Mutating a minibinder against 4-diphosphocytidyl-2-C-methyl-D-erythritol kinase

The target is this kinase from Hamiltonella defensa subsp. Acyrthosiphon pisum, or possibly one domain of it: MKQVWASPAKLNVFLYITGQQPDGYHQLQTLFIFLNYGDEITIVPRQDEQILLMTPIPNVSHDQNLVVRAARLLQQQPGKKSQTGSLPRGAEISIKKYVPIGGGLGGGSSNAATVLLALNHLWGFNFSEDELAVLGLKLGADVPVFIYGNSAFAEGVGDRLQPVEWPLKWYLVLYSDVKISTKMIFSDPELKRNTPRRSLSTLLAAPYHNDCEPVVRKRFPKVDELLSWISQYAPARLTGTGACIFSEFNTESEARDILEKVPKGIYGFVASSTQISPLKKDFLDVRSQIS

The starting binder has 85 residues: DRDRRKRRLRERFLSLFNDSGFYSRYFRDEEDAEKFKEFLRRNPSVFNLLLDVTLDRMDENDLSEDEALATFFRLFGIFQFFFIR

Here is the predicted structure of the unmutated complex.
């Protein structure tokens, strides 16, 4: 029985804020790509109905709450019968965190998606990806993109998703100990909110930018210093609202050479992009082995 | 109760499917809107879950039914390109 599941990171290749709706939600144009890098989530079904987070992290972070919330959300779905015949629908969940919390890499949403997909399989509920994606909206706006597991162009308030072909590239992702609230960045009065909407083909042909980056650099000197430091080696951009930054390369060795030069107190990793997320590949491998 | 609220919201949503102004607010064009409507007709379990999510957001923000319909249509756009492929 499979117990260890991938929980991949994402990058925002670009992020443009194209407006704000009257209800306060920001309109965006952003491109999500998946990395061959992420958390590892171990899930062991229980004989009772308890949902236990075995990695003892207090209920103080959004990421931790999302994992338990995801399991309980699925557990409480009316009218679903376990195909395994087990009446108790509990789980022990352990997280090996490799993705920094609040880093703009989608760690919490990725963890939630992993739990939904894995428990849907382990409990034998047979929800479709579309059903799991809708359930995932109760946990976070980004959870559906992790459930579908394809690189995607997102528009509006995240309400239009288009699958996108993305080439194999290598990414150097760097971060410090800074935590950034998405809400704080989107509330900043200096945030640019009027970038013109463009077609995907136009956006892909233009230089990439993240409209959150100027505000983040101003409010968080450590991120500003990190972007300045990496600029001597390669162009770099913020992902999401930060605090992670990234640079793109054609080869792994280019990225690793720079990673070896990072100052003390700066952390990072090198990962390739992938068209299909590692979580999606876990399910493809399960199908190919069962026949 | 919650089931009654969902049935009312579903009826309101279905009545708006024939509103010509509906397409310009939430869809790029009429073809995409029709594909989405057909998807929901063929997938009533997904439709029901979307209504659940809409109700949760109404309760969080103390919204009227009309405000809830606007919230519902914002939510379904997230899946638009995946559903119609």

The site has two parts. A target helix presents Asp130, Glu131, Val134, Leu137 and Lys138, mainly to binder helix 4. Beside it, target Pro144, Tyr148 and the strand from Asp159 to Pro163 meet binder helix 5. All structures and outcomes here are computed predictions, with no measured affinities behind them. Each variant mutates the binder and is compared with the baseline, the best design so far.

Variant 1. In p.Arg28Met + p.Leu50Glu, the binder loses a loop arginine lying near the like-charged target Arg160, and a helix 4 leucine resting against target Val134. The pair is predicted to be strongly damaging, and no reliable bound arrangement emerges. A carboxylate against valine probably costs more than relieving the repulsion gains, though the mutations are not separated.

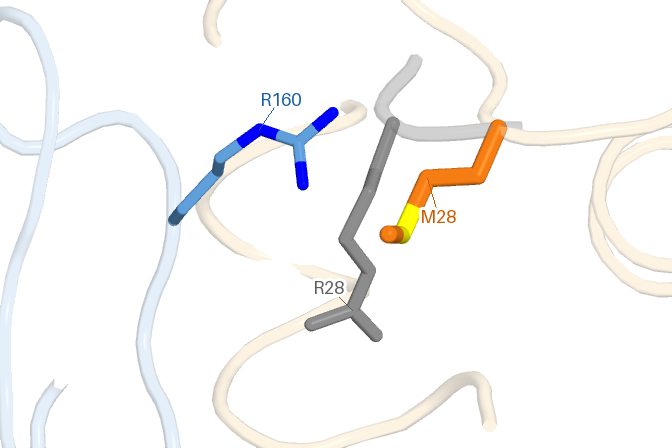
Mutation p.Arg28Met near target Arg160, overlaid on the baseline pose, with old side chains gray, new ones orange and target residues blue in all close-ups. Each close-up shows one of several predicted models, with close polar atoms joined by dashes; a bond that most other predictions lack is treated as absent in the text.

Variant 2. Next, p.Ile78Tyr replaces a helix 5 residue that contacts target Leu137, Pro144 and Leu161 and makes a backbone hydrogen bond with Asp159. It is predicted to be tolerated, and the baseline stays. The tyrosine only grazes target Ala141, Val145, Gly158, Arg160 and Leu161, while binder Phe79 loses target Val134. The ring seems to be accommodated without finding a snug seat.

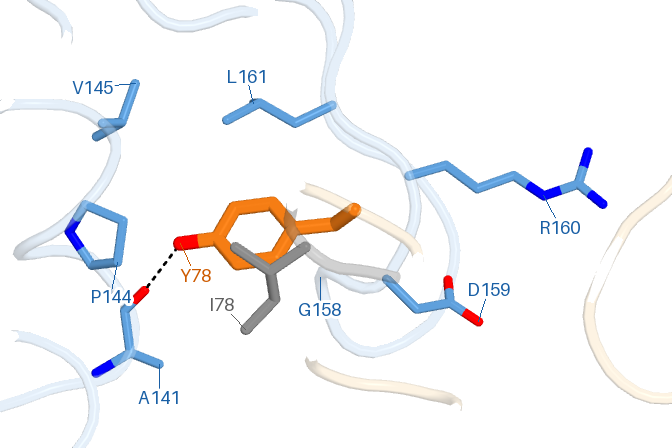
Mutation p.Ile78Tyr with target Ala141, Pro144, Val145 and Gly158 to Leu161.

Variant 3. The mutation p.Gln80Arg alters a helix 5 glutamine that just brushes target Arg160. The prediction is neutral. The new arginine sits near that like charge, and hydrogen bonds from binder Arg74 to target Gln21 and from binder Ile78 to target Asp159 disappear. These contacts do not explain the absence of a penalty.

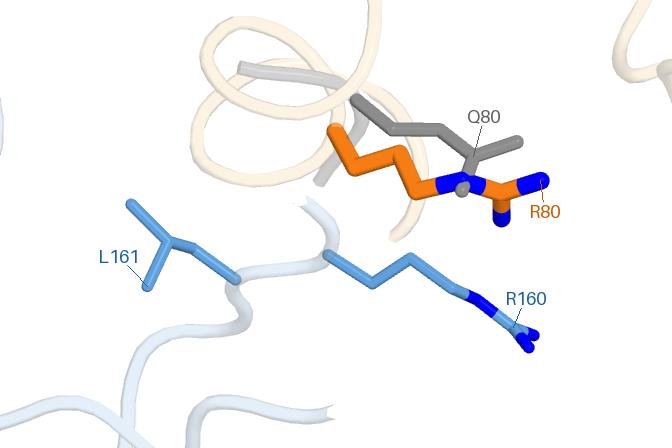
Mutation p.Gln80Arg with target Arg160 and Leu161.

Variant 4. The combination p.Phe27Leu + p.Val53Pro + p.Ile78Val + p.Phe79Gln spans the site. Binder Phe27 skims target Arg160, Val53 meets Val134 and Lys138, Ile78 lies against Leu137, Pro144 and Leu161, and Phe79 nestles among Ala133, Val134, Leu137, Pro144 and Tyr148. Severe damage is predicted, with no dependable docking. A proline within helix 4 and a polar amide in a hydrophobic hollow are both plausible causes.

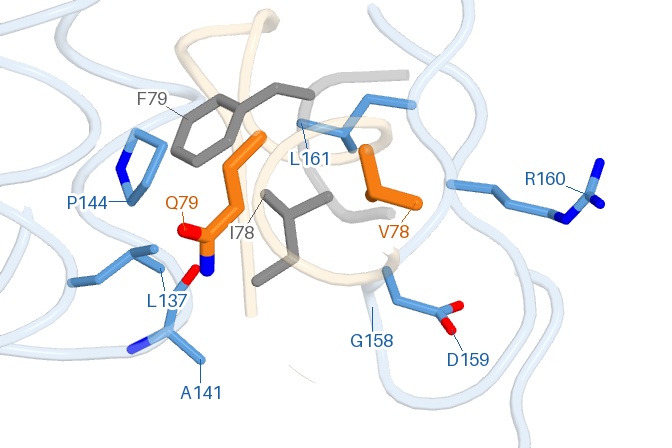
Mutations p.Ile78Val + p.Phe79Gln, overlaid on the baseline pose, with target Leu137, Ala141, Pro144 and Gly158 to Leu161.

Variant 5. With p.Gly77Leu + p.Phe82Ile, both changes fall in helix 5. The glycine backbone hydrogen-bonds to target Arg160, and the phenylalanine covers target Tyr148, Leu161 and Pro163. This is predicted to be damaging, and the binder's placement becomes uncertain. A side chain at 77 may crowd the close approach to the strand, but the lost ring could also contribute.

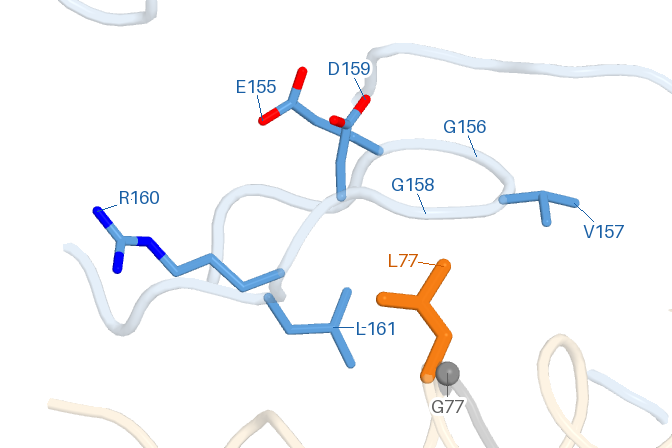
Mutation p.Gly77Leu beside target Glu155 to Leu161.

Variant 6. On its own, p.Leu49Arg replaces the helix 4 leucine that lies across target Glu131 and Val134. It is predicted to be highly damaging, leaving no credible complex. Although the glutamate might seem a natural partner for arginine, the position apparently needs a compact nonpolar side chain between the helices.

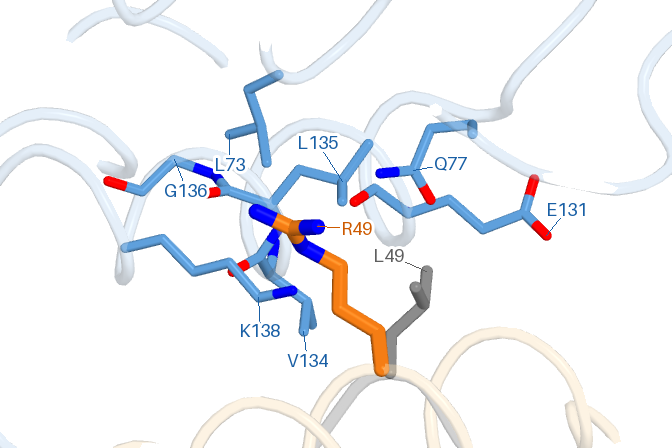
Mutation p.Leu49Arg, overlaid on the baseline pose, with target Gln77, Glu131, Val134, Leu135 and Lys138.

Variant 7. One helical turn away, p.Val46Trp changes a small residue sitting against target Asp130. The predicted effect is heavily damaging, and the binder finds no well-defined position. The indole is probably too large for the gap.

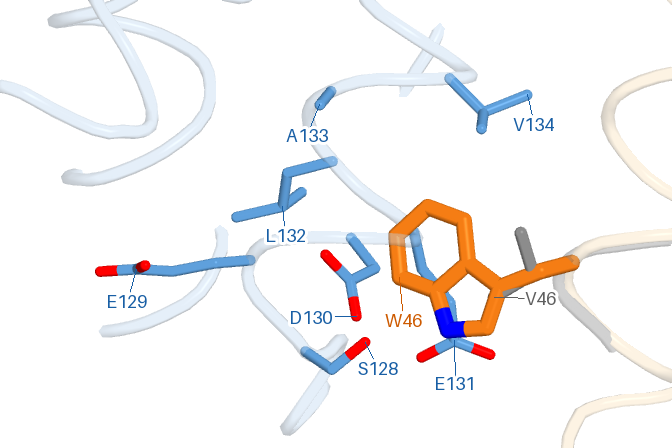
Mutation p.Val46Trp, overlaid on the baseline pose, beside target Ser128 to Val134.

Variant 8. The set p.Val46Ile + p.Gly77His + p.Phe82Val + p.Phe83Met changes both binder residues just tested against the strand, Gly77 at target Arg160 and Phe82 at Tyr148, Leu161 and Pro163, along with Val46 and Phe83, which touch target Asp130. It is predicted to be damaging, with no trustworthy interface to inspect. As in variant 5, position 77 gains bulk and position 82 loses its ring, so blame cannot be assigned.

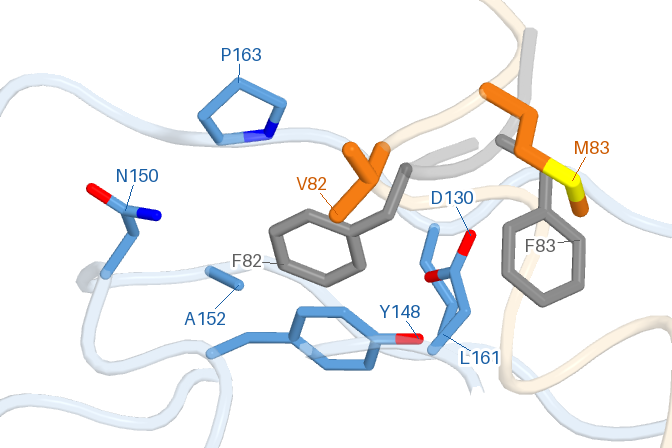
Mutations p.Phe82Val + p.Phe83Met with target Asp130, Tyr148, Leu161 and Pro163.

Variant 9. In p.Phe72Leu + p.Leu75Lys, two peripheral helix 5 residues change: Phe72 has no consistent target contact, and Leu75 only grazes target Leu137. The pair is predicted to be advantageous and becomes the baseline. Binder Leu72 still has no regular partner, Lys75 leans on target Tyr25, and Ile78 loses target Pro144. The contacts offer no clear explanation, and the gain could come from either mutation.

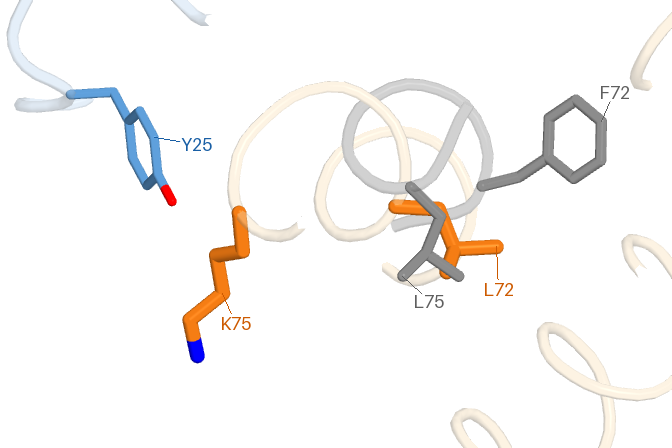
Mutations p.Leu75Lys + p.Phe72Leu with target Tyr25, the old binder overlaid on the new pose.

Variant 10. The mutation p.Phe82Tyr adds a hydroxyl to a ring that, in this baseline, rests on target Val134. It is predicted to be tolerated and is not kept. The tyrosine lies against target Tyr148 and Leu161 instead, apparently trading one nonpolar contact for another of similar value.

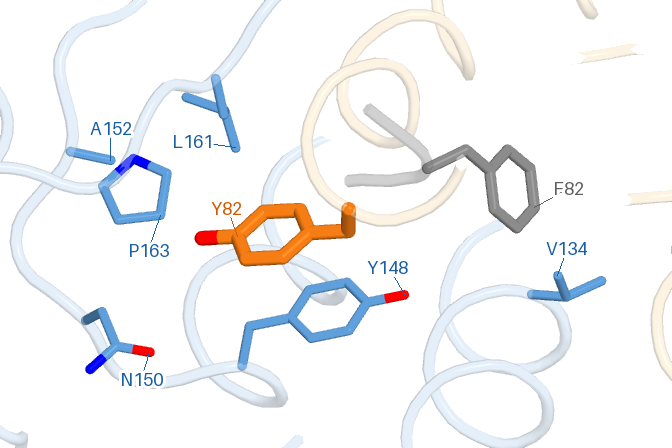
Mutation p.Phe82Tyr with target Val134, Tyr148, Leu161 and Pro163.

Variant 11. At the same position, p.Phe82Gly removes the side chain that meets target Val134. This too is predicted to be tolerated, without displacing the baseline. The glycine scarcely reaches target Asp130, while binder Asp32 gains a salt bridge to target Arg160, which may compensate. A ring at 82 seems dispensable here, shifting suspicion in variants 5 and 8 toward position 77.

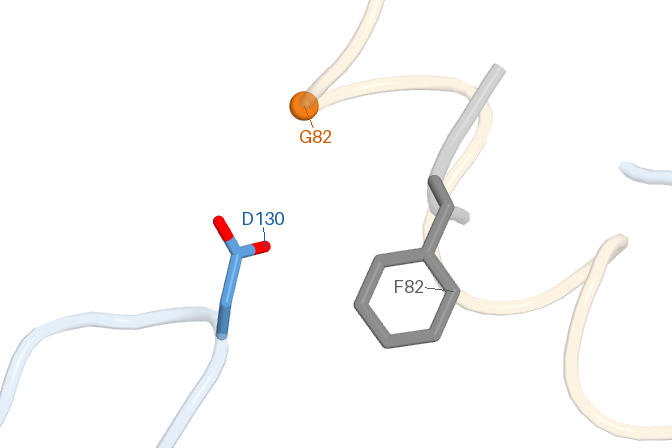
Mutation p.Phe82Gly with target Asp130, the old binder overlaid on the new pose.

Variant 12. In p.Arg4Glu + p.Phe39Tyr + p.Ile78Tyr + p.Phe82Tyr, Arg4 of helix 1 has no lasting target contact, Phe39 of helix 3 touches target Asp130, Ile78 meets Leu137, and Phe82 meets Val134. The combination is predicted to be advantageous, and all four are carried forward. Binder Tyr39 hydrogen-bonds to target Asp130, Tyr78 reaches Ala154 and Glu155 and forms a backbone hydrogen bond with Leu161, and Tyr82 covers Tyr148 and Leu161. Binder Phe79 gains target Pro144, Val53 loses Val134, and Glu4 remains without a partner. The tyrosines at 78 and 82 were each neutral alone, so the hydroxyl at 39 is an attractive but unproven explanation.

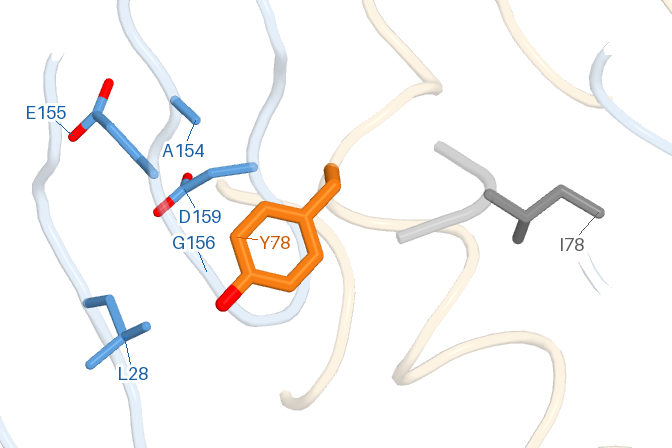
Mutation p.Ile78Tyr with target Ala154, Glu155, Gly156 and Asp159, the old binder overlaid on the new pose.

Variant 13. The pair p.Asp56Gln + p.Phe83Glu changes the helix 4 aspartate that forms a salt bridge with target Lys138 and the helix 5 ring against target Asp130. The prediction is damaging. Binder Gln56 retains only a hydrogen bond to the lysine, and Glu83 lies against target Arg160. New links appear from binder Arg28, Lys75 and Gly77 to target Asp159, Leu137 and Leu161, respectively, but evidently do not compensate. The lost charge pair, the lost ring or both may be responsible.

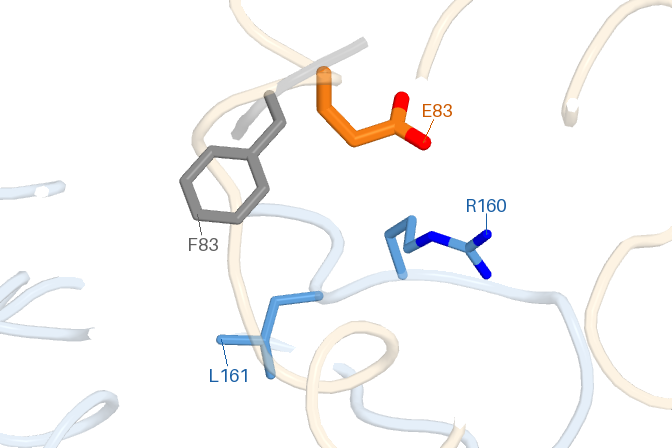
Mutation p.Phe83Glu with target Arg160 and Leu161, the old binder overlaid on the new pose.

Variant 14. With p.Leu50His + p.Phe79Met, two central nonpolar residues change: Leu50 contacts target Val134, and Phe79 now contacts Leu137, Pro144 and Leu161. This is predicted to be severely damaging, and no convincing binding mode remains. Polar histidine may suit the valine poorly, and flexible methionine may not replace a rigid ring. Both positions have featured in earlier large losses, though never alone.

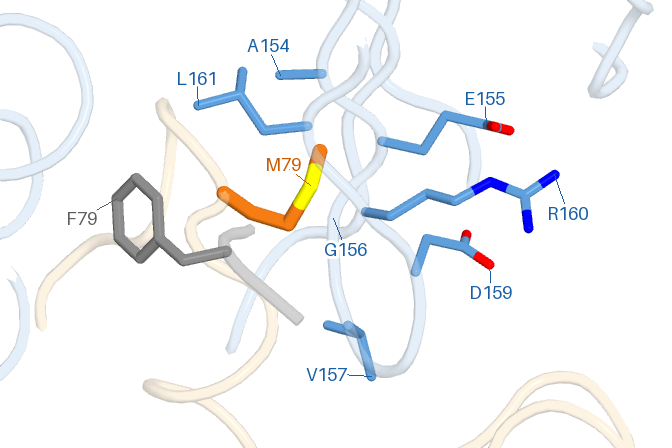
Mutation p.Phe79Met, overlaid on the baseline pose, with target Ala154 to Val157 and Asp159 to Leu161.

Variant 15. The mutation p.Phe81Asp replaces a helix 5 ring lying along target Arg160, Leu161, Gln162 and Pro163. It is predicted to be damaging. The aspartate forms a salt bridge with Arg160, and binder Arg74 and Tyr78 pick up target Val157 and Leu161, respectively. In this background, the charge pair seems not to repay the loss of broad strand coverage.

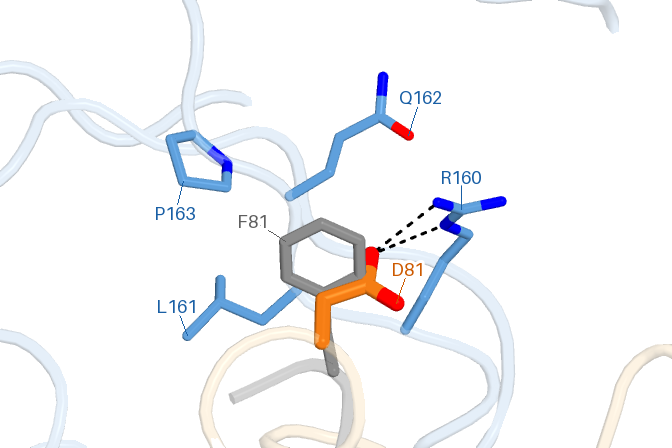
Mutation p.Phe81Asp with target Arg160 to Pro163.

Variant 16. The reversion p.Lys75Leu restores the starting residue where the lysine now only brushes target Tyr25 and Leu137. It is predicted to be strongly advantageous and becomes the baseline. The leucine itself merely grazes Leu137, but the binder shifts. Its Arg74 leaves target Asp23 and Tyr25 for a salt bridge with Asp159, and its Tyr78 exchanges target Ala154 for Gly158 and adds a backbone hydrogen bond to Asp159. The gain probably comes from this reseating along the strand. Lysine may have been a passenger in variant 9, or useful only before the tyrosines arrived.

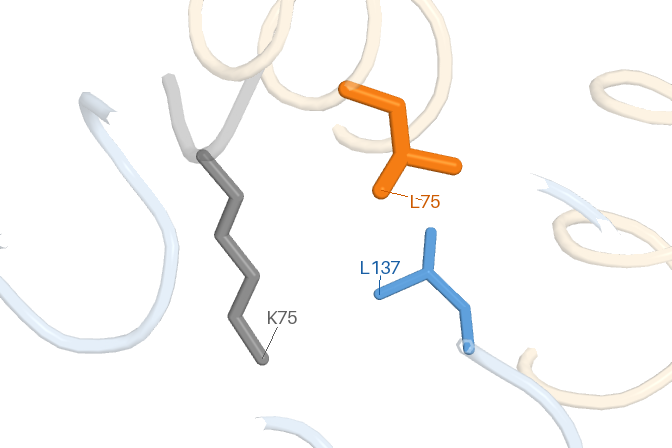
Mutation p.Lys75Leu with target Leu137, the old binder overlaid on the new pose.

Variant 17. In p.Arg5Glu + p.Phe81Asp, Arg5 of helix 1 has no persistent target contact, while Phe81 touches target Arg160, Gln162 and Pro163. The pair is predicted to be tolerated, and the baseline stands. Binder Asp81 again pairs with target Arg160, and Glu5 finds no partner. The contrast with variant 15 could reflect the shifted pose or the added charge reversal.

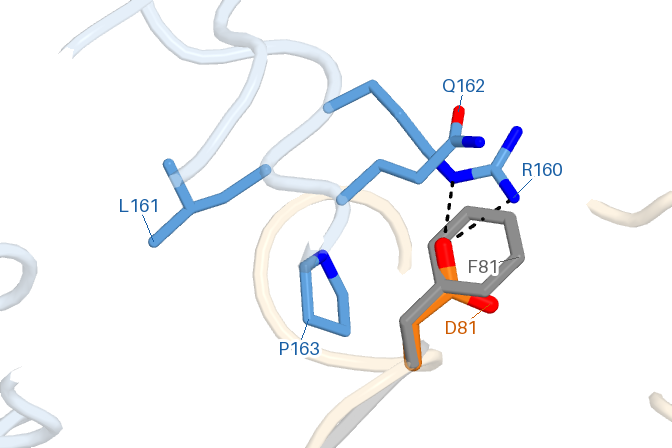
Mutation p.Phe81Asp with target Arg160, Leu161, Gln162 and Pro163.

The best design is variant 16, which carries p.Arg4Glu + p.Phe39Tyr + p.Phe72Leu + p.Ile78Tyr + p.Phe82Tyr relative to the start. It is predicted to be far better than the starting binder, with a confidently modelled interface: DRDERKRRLRERFLSLFNDSGFYSRYFRDEEDAEKFKEYLRRNPSVFNLLLDVTLDRMDENDLSEDEALATLFRLFGYFQFYFIR

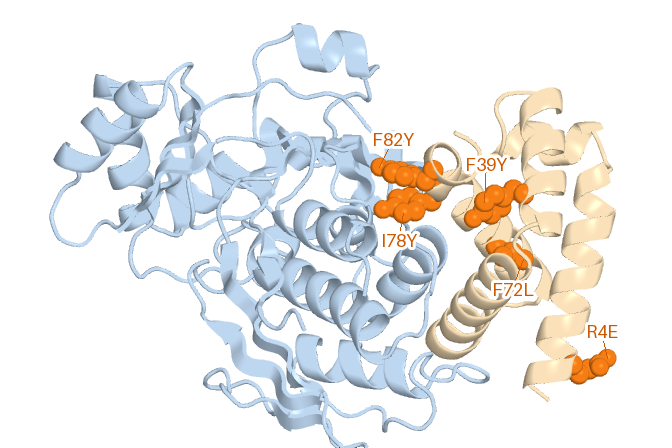
The final complex, with the target pale blue, the binder pale orange and side chains differing from the start as orange spheres.

Against this target, the predictions favor a closely fitted nonpolar center. Binder Leu49, Leu50 and Val53 cover the target helix around Val134 and Leu137, with a small residue at 46, while Phe79 fills the hollow bounded by target Ala133, Val134, Leu137, Pro144 and Tyr148. The evidence is direct for 46 and 49, and comes from combined mutations for the others. Around this center, the favored design hydrogen-bonds Tyr39 and Ser45 to target Asp130 and Glu131, keeps Phe83 against Asp130, and pairs Asp56 with target Lys138 and Arg74 with target Asp159.

Along the target strand, the predictions favor backbone hydrogen bonds from binder Tyr78, supported by leucine at 75 and probably glycine at 77. Rings at 81 and 82 cover the surface around target Pro163, although each is replaceable in some backgrounds. They argue against tryptophan at 46, arginine at 49, polar residues in the center, proline in helix 4, and assuming that a new salt bridge will repay lost packing.